Side-chain edits in a minibinder against a plasmid stabilization protein

Target, a plasmid stabilization protein from the Terrabacteria group: MEKMPRYKIVVSDRACQMLAVHVRFLAEKNPDAARKTKNELLHAIRSLAQMPERYPFLEAEFIPSNKYHKMFVDKWYLVLYQIQDEIVYVDFIVDCRQDYRWLVR

Starting minibinder, 63 residues: HETPGEIFERLKRFFKETGNPVMLFGNVSIALENMIAAGASEEDIKRHEELRQVAYDAIKKLF

Predicted structure:
Amino acid sequence: MEKMPRYKIVVSDRACQMLAVHVRFLAEKNPDAARKTKNELLHAIRSLAQMPERYPFLEAEFIPSNKYHKMFVDKWYLVLYQIQDEIVYVDFIVDCRQDYRWLVR
Amino acid sequence: HETPGEIFERLKRFFKETGNPVMLFGNVSIALENMIAAGASEEDIKRHEELRQVAYDAIKKLF
């Protein structure tokens, strides 16, 4: 069996802030949902250590093409990341129901 | 109303009891915003910034 390269994952301070905001918002309504969503996001981001190129680039107005890969998690969350030198940089974790283009710029 | 010292001890106890760095990071971040706006001492701000960094470092280790 051939072993796939393992990418290092770096989550930015801003992405951690966004993660915390989402989890806290859910926790105020439903603590079990917050824990589940937190775990789903952590698991999905951790999975980018392998084959991170499998997700497409974000195509959005005013955002450069081919800059951010996008990964949907749990229907509503969009993880935006870049790949450089076998490192995955997770830059944003946004709610896809909001106009996140302002936040990403 | 909790003082910054009381907030600090509550946040440390929360992390010790739960091991939840994502919630700690969020809770400390909000506490920092509030105490900066309220004019808390540099010493209180600094120790909460250090706790926020502890939470961030713990989050990074999850990956």

The site lay along a target helix bearing Asp13, Cys16, Gln17, Leu19, Ala20, Val23 and Arg24. It extended to Ile9 and Val11 on a strand, and to Lys38, Leu42, Ile45 and Arg46 in a further helical stretch. In the starting design, the binder's second helix reached target Cys16 and Gln17 through Phe25, target Leu19, Val23 and Lys38 through Val22, and target Arg24 through Met23, Asn27 and Ile30. Its third helix presented Arg52, Tyr56, Ile59 and Leu62, and its terminal Phe63 lay among target Ile9, Val11, Leu42, Ile45 and Arg46.

All structures and binding effects described here were predicted by computation, and none was measured. Each trial edited the binder's parent sequence, meaning the best design up to that point, and was compared with it.

Trial 1. Changing Tyr56 to Ile, in the third helix, was predicted to strengthen binding greatly. The tyrosine had hydrogen-bonded to the backbone of target Val11 and Asp13 and rested against Ser12, Asp13 and Cys16. Isoleucine lay against target Asp13 and Gln17 instead. Binder Gln53 gained a hydrogen bond to target Asp13, which was also approached by binder Lys60 and the like-charged Asp57. Meanwhile, binder Arg52 lost its salt bridge to that residue, and Phe63 lost contact with target Ile9 and Arg46. The compact side chain may have let the helix seat better, outweighing the lost bonds. Ile56 was carried forward.

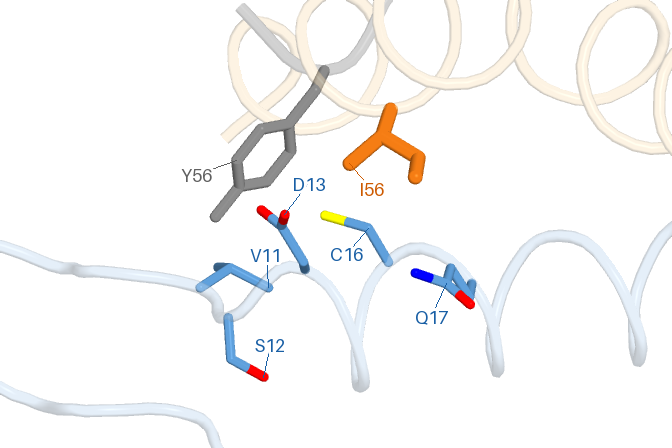
Tyr56 to Ile, with the old side chain in gray, the new one in orange, and target Val11, Ser12, Asp13, Cys16 and Gln17 in blue. The close-ups each come from a single predicted structure, whose polar contacts are dashed; a bond that most other predictions lack is treated as absent in the text.

Trial 2. Gly26 to Trp, in the second helix, ranked far worse. The glycine had only grazed target Arg24, and the variant could not be placed on the target with confidence. An indole ring probably needed more room than this position offered. Gly26 stayed.

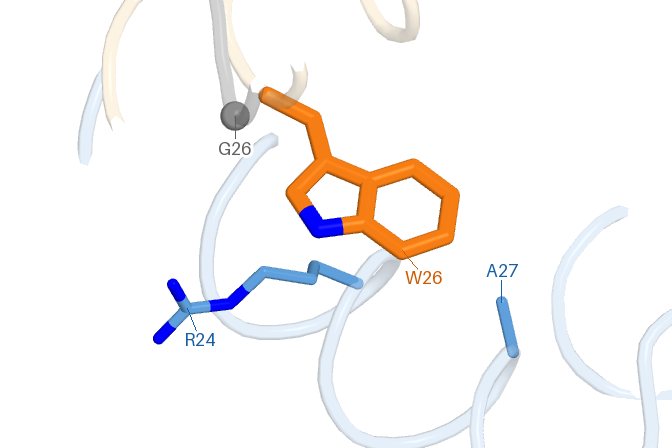
Gly26 to Trp, beside target Arg24 and Ala27.

Trial 3. Leu62 to Asp, at the end of the third helix, was predicted to weaken binding. Aspartate preserved the contact with target Leu42 and the backbone hydrogen bond to target Arg46, and it added a salt bridge to target Lys38. Elsewhere, binder Lys60 no longer rested against target Asp13. The new charge pair apparently did not repay the loss of a nonpolar side chain beside target Leu42, and the edit was dropped.

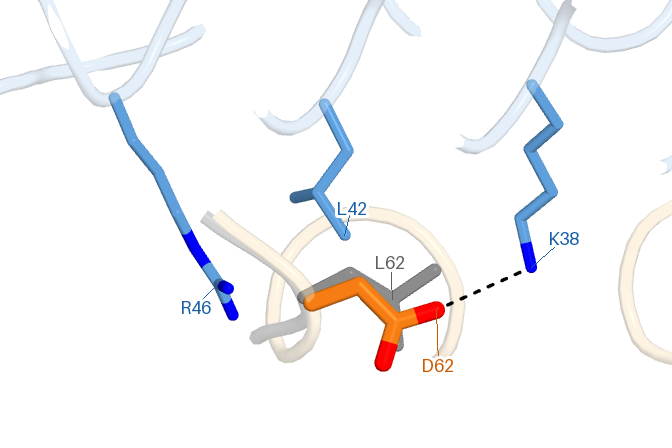
Leu62 to Asp, with target Lys38, Leu42 and Arg46.

Trial 4. Changing Phe63 to Val, at the binder's C terminus, gave a design far inferior by the score. The ring had touched target Val11, Leu42 and Ile45, whereas valine touched Ile9, Val11 and Ile45. Binder Gln53 also lost its hydrogen bond to target Asp13, and binder Asp57 moved away from that like charge. Valine was presumably too small to cover this hydrophobic patch. Phe63 was retained.

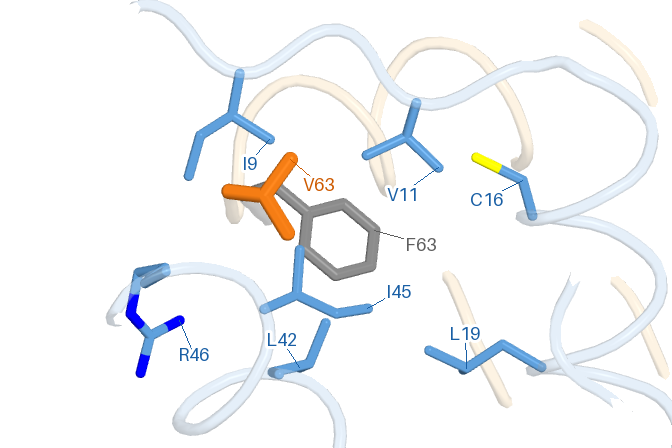
Phe63 to Val, among target Ile9, Val11, Leu42, Ile45 and Arg46.

Trial 5. Phe63 to Asn was predicted to be strongly deleterious. No reliable binding arrangement emerged, so there were no new contacts to compare. A short polar amide would be expected to substitute poorly for a ring lying against target Val11, Leu42 and Ile45. The parent sequence stood.

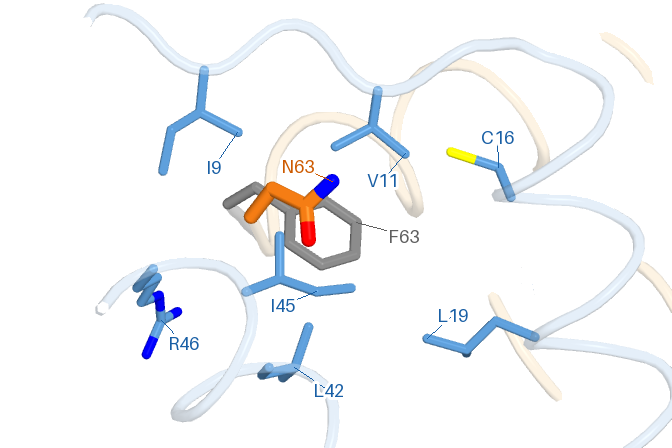
Phe63 to Asn, laid onto the parent sequence's pose, near target Val11, Leu42 and Ile45.

Trial 6. Met23 to Asp, Arg47 to Lys and Gln53 to Arg were together predicted to be neutral. Position 23, in the second helix, only brushed target Arg24 with either side chain, and position 47, in the third, had no consistent target contact. At position 53, a hydrogen bond to target Asp13 became a salt bridge, while binder Asp57 no longer sat close to that aspartate. The individual effects may have been small or may have cancelled. None of the edits was kept.

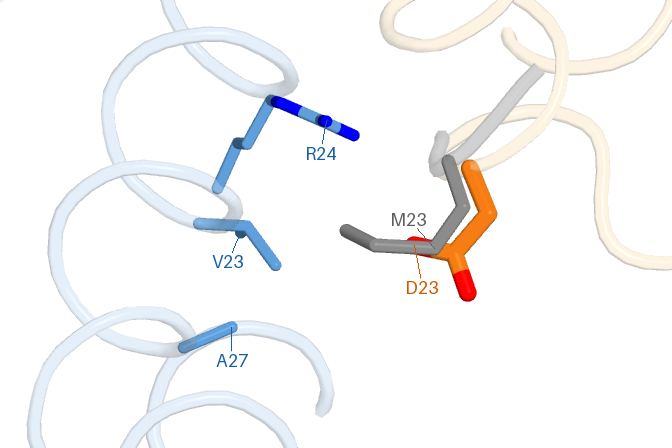
Met23 to Asp, with target Val23, Arg24 and Ala27.

Trial 7. Phe63 to Leu ranked far worse and was discarded. The variant's position on the target was uncertain, even though leucine is nonpolar like the target Val11, Leu42 and Ile45 that the ring had contacted. Taken with the valine result, this suggested that the patch needed phenylalanine's size or flat shape as well as its hydrophobicity.

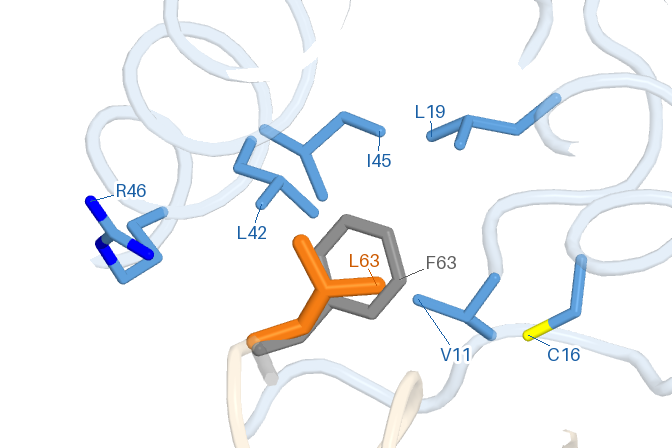
Phe63 to Leu, among target Val11, Leu19, Leu42 and Ile45.

Trial 8. The combination of Gly26 to Met, His48 to Phe and Ile56 to Phe was predicted to weaken binding severely. In the parent sequence, Gly26 had skimmed target Arg24, His48 in the third helix had made no lasting contact, and Ile56 had met target Asp13 and Gln17. The variant gave no dependable complex. Crowding at position 26 or 56 would fit the earlier trials, but no single edit could be blamed. All were dropped.

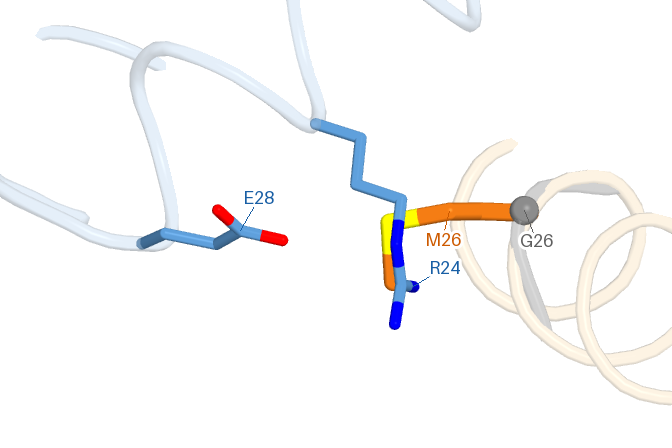
Gly26 to Met, superimposed on the parent sequence's pose, beside target Arg24 and Glu28.

Trial 9. Asn27 to Trp, Ile30 to Gln and Phe63 to Met produced a design far inferior by the score. The edits replaced a hydrogen-bond partner of target Arg24, a second-helix neighbor that lightly touched the same arginine, and the terminal ring. The new contacts could not be established. Losing Phe63 might have been enough, although methionine was never tested alone. The parent sequence was unchanged.

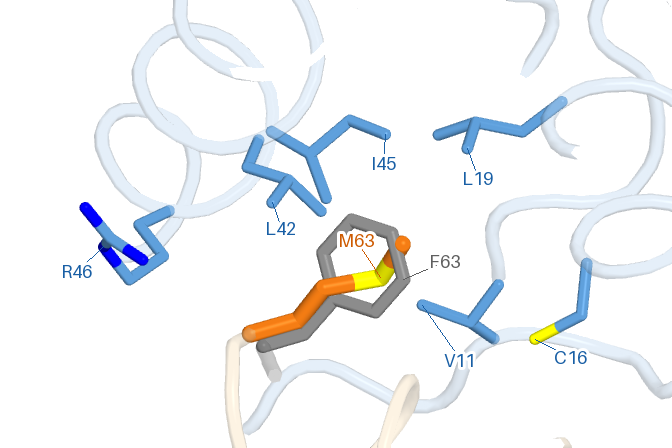
Phe63 to Met, with target Val11, Leu19, Leu42 and Ile45.

Trial 10. Leu62 to Val was predicted to be strongly deleterious. Like leucine, valine contacted target Leu42 and made a backbone hydrogen bond to target Arg46, so the contacts did not explain the result. Its shorter reach or lower helix propensity may have mattered, both being traits it shares with the aspartate of trial 3. Leu62 remained.

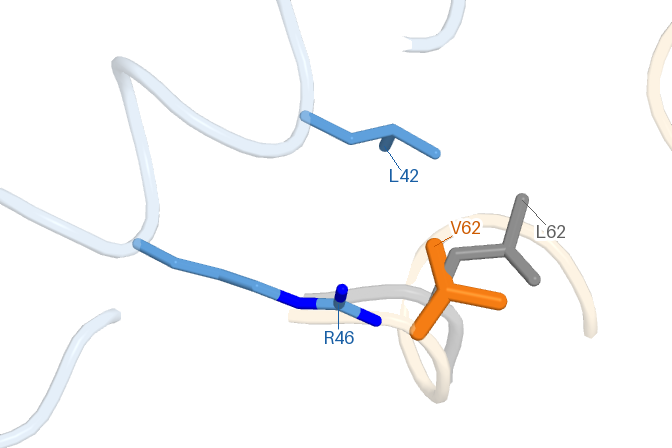
Leu62 to Val, beside target Leu42 and Arg46.

Trial 11. Lys60 to Arg, in the third helix, ranked better. In this comparison, lysine lay against target Asp13 and Cys16 and formed a salt bridge with the aspartate. Arginine kept the bridge and the cysteine contact and added a hydrogen bond to the backbone of target Val11. Binder Phe63 also gained contact with target Leu19. The broad guanidinium group probably helped by engaging an acid and a backbone carbonyl at once. Arg60 entered the parent sequence.

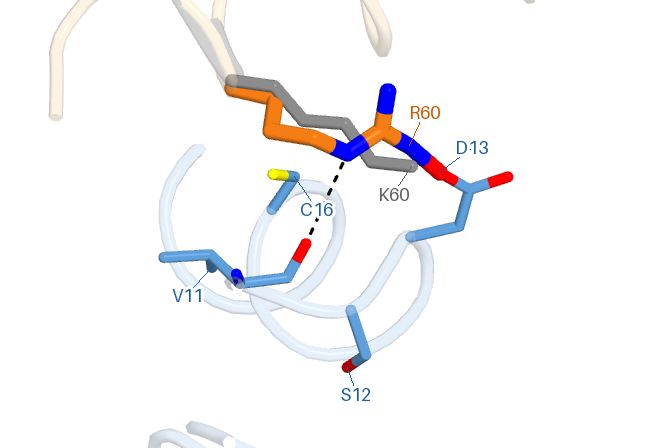
Lys60 to Arg, with target Val11, Ser12, Asp13 and Cys16.

Trial 12. Together, Phe25 to Ala, Asn27 to Arg and Phe63 to Asn were predicted to weaken binding greatly. Binder Phe25 had covered target Gln17 and Ala20, binder Asn27 had bonded to target Arg24, and the terminal ring had occupied the hydrophobic patch. No trustworthy placement was found for the variant. Asn63 had already been very costly alone, so the effects of trimming position 25 or putting a positive charge near target Arg24 could not be separated. The edits were not kept.

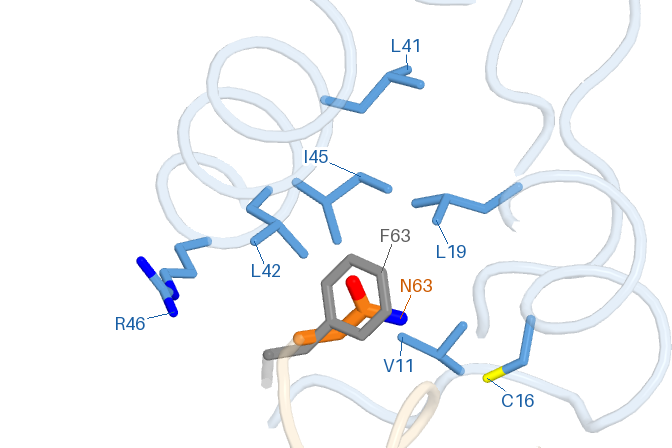
Phe63 to Asn, overlaid on the parent sequence's pose, near target Val11, Leu19, Leu42 and Ile45.

Trial 13. Ile56 to Leu was inferior by the score. Leucine still touched target Asp13 but exchanged target Gln17 for Cys16. Binder Val22 gained contact with target Leu19 and Lys38, and binder Met23 with target Arg24. Binder Gln53 and Asp57 drew away from target Asp13, and binder Phe63 from target Leu19. These mixed changes offered no clear explanation, though isoleucine's branching may have fitted this spot better. Ile56 was retained.

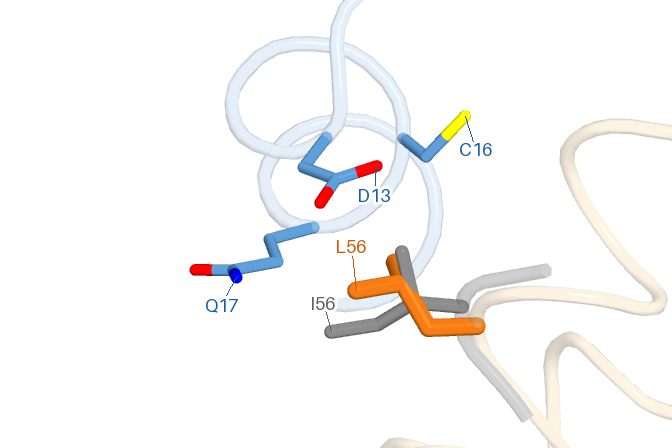
Ile56 to Leu, with target Asp13, Cys16 and Gln17.

Trial 14. Phe63 to Trp ranked far worse. Phenylalanine had nestled among target Val11, Leu19, Leu42 and Ile45, whereas the tryptophan variant had no well-defined binding mode. Aromatic character alone seemed insufficient, perhaps because the larger ring did not fit. The edit was set aside.

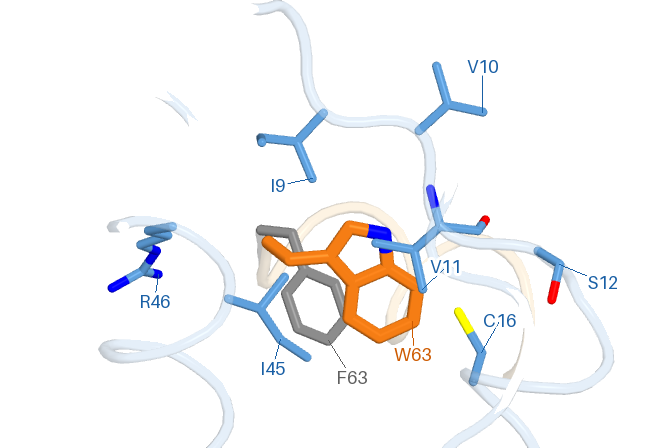
Phe63 to Trp, laid onto the parent sequence's pose, near target Ile9, Val11, Ile45 and Arg46.

Trial 15. Phe25 to Leu, in the second helix, was predicted to be beneficial. Leucine kept the contacts with target Gln17 and Ala20 and also reached Cys16. Binder Val22 gained target Leu19 and Lys38, and binder Met23 gained target Arg24. Binder Ile56 lost target Gln17, while binder Gln53 and Asp57 withdrew from target Asp13. Because similar shifts had accompanied the poorer result of trial 13, leucine's own fit against the target helix seemed the likelier cause. Leu25 was carried forward.

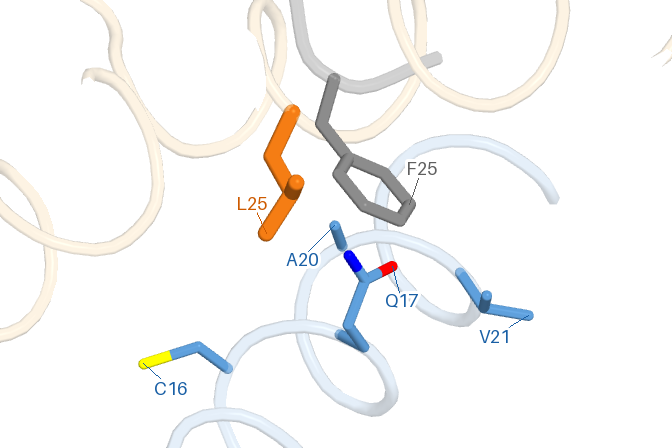
Phe25 to Leu, beside target Cys16, Gln17, Ala20 and Val21.

Trial 16. Ile59 to Tyr, in the third helix, was predicted to weaken binding sharply. Tyrosine kept the contact with target Cys16 and extended to Leu19. However, binder Val22 lost its contact with that leucine, and binder Phe63 lost contacts with target Ile9 and Arg46 that the parent sequence showed in this comparison. The bulky ring may have displaced its neighbors. Ile59 stayed.

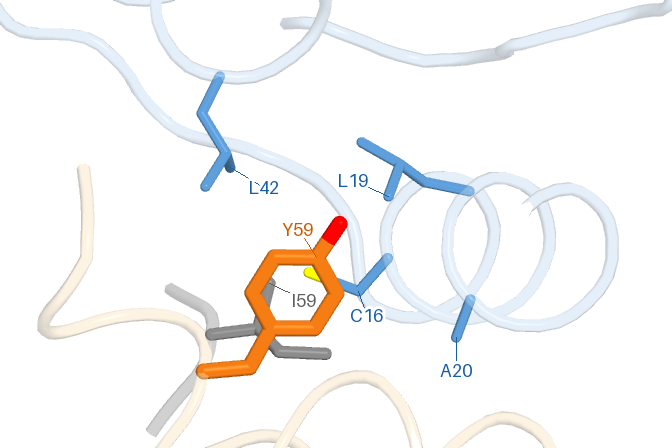
Ile59 to Tyr, among target Cys16, Leu19, Ala20 and Leu42.

Trial 17. Asn20 to Asp, Asn27 to Glu and Ile30 to Ala gave a design that was superior by the score. Position 20, in a binder loop, went from a glancing contact with target Lys38 to a salt bridge. At position 27, the hydrogen bond to target Arg24 also became a salt bridge. Binder Ala30 still lay against that arginine, although Met23 no longer did. Pairing acids with the target's basic residues plausibly accounted for the gain, but no edit was tested alone. All three were kept.

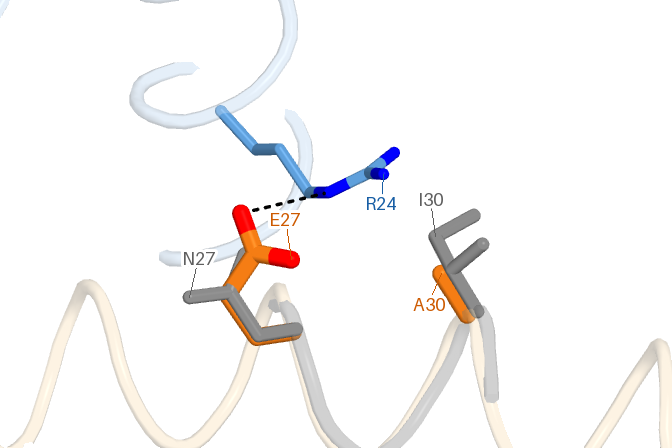
Asn27 to Glu and Ile30 to Ala, with target Arg24.

The best design overall came from trial 17 and ranked far better than the start, from which it differed by Asp20, Leu25, Glu27, Ala30, Ile56 and Arg60. Its interface was predicted with confidence.

Final sequence: HETPGEIFERLKRFFKETGDPVMLLGEVSAALENMIAAGASEEDIKRHEELRQVAIDAIRKLF

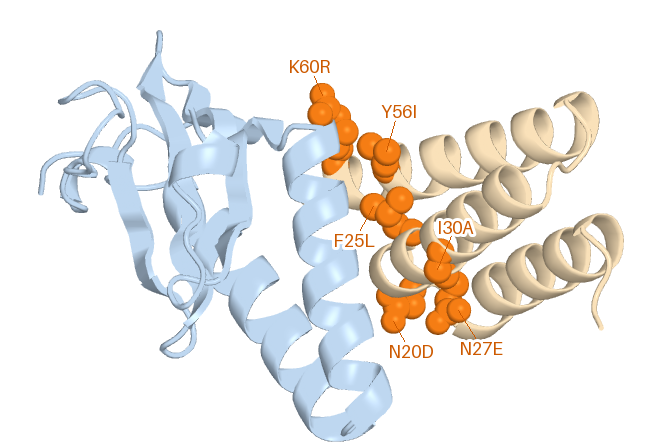
The whole final complex, with the target in pale blue, the binder in pale orange and the side chains that differ from the start as orange spheres.

The predictions favored a binder with closely fitted nonpolar side chains at the center of its interface. Phenylalanine at position 63, lying among target Ile9, Val11, Leu42, Ile45 and Arg46, far outranked smaller, polar and larger replacements. Leucine was preferred at position 62, beside target Leu42. Around target Cys16, the preference was for medium-sized aliphatic residues over aromatic rings: leucine at binder position 25 and isoleucine at 56 and 59. Binder Val22 covered target Leu19, Val23 and Lys38, and binder Ser29 hydrogen-bonded to target Gln17, though neither position was varied.

Around that center, the predictions favored complementary charges: arginine at binder position 60 for target Asp13 and the Val11 backbone, and acids at 20 and 27 for target Lys38 and Arg24. The acids were supported only as a set with Ala30. The changes to avoid, by these predictions, were replacing Phe63, adding bulk at Gly26, and shortening Leu62, even in exchange for a salt bridge.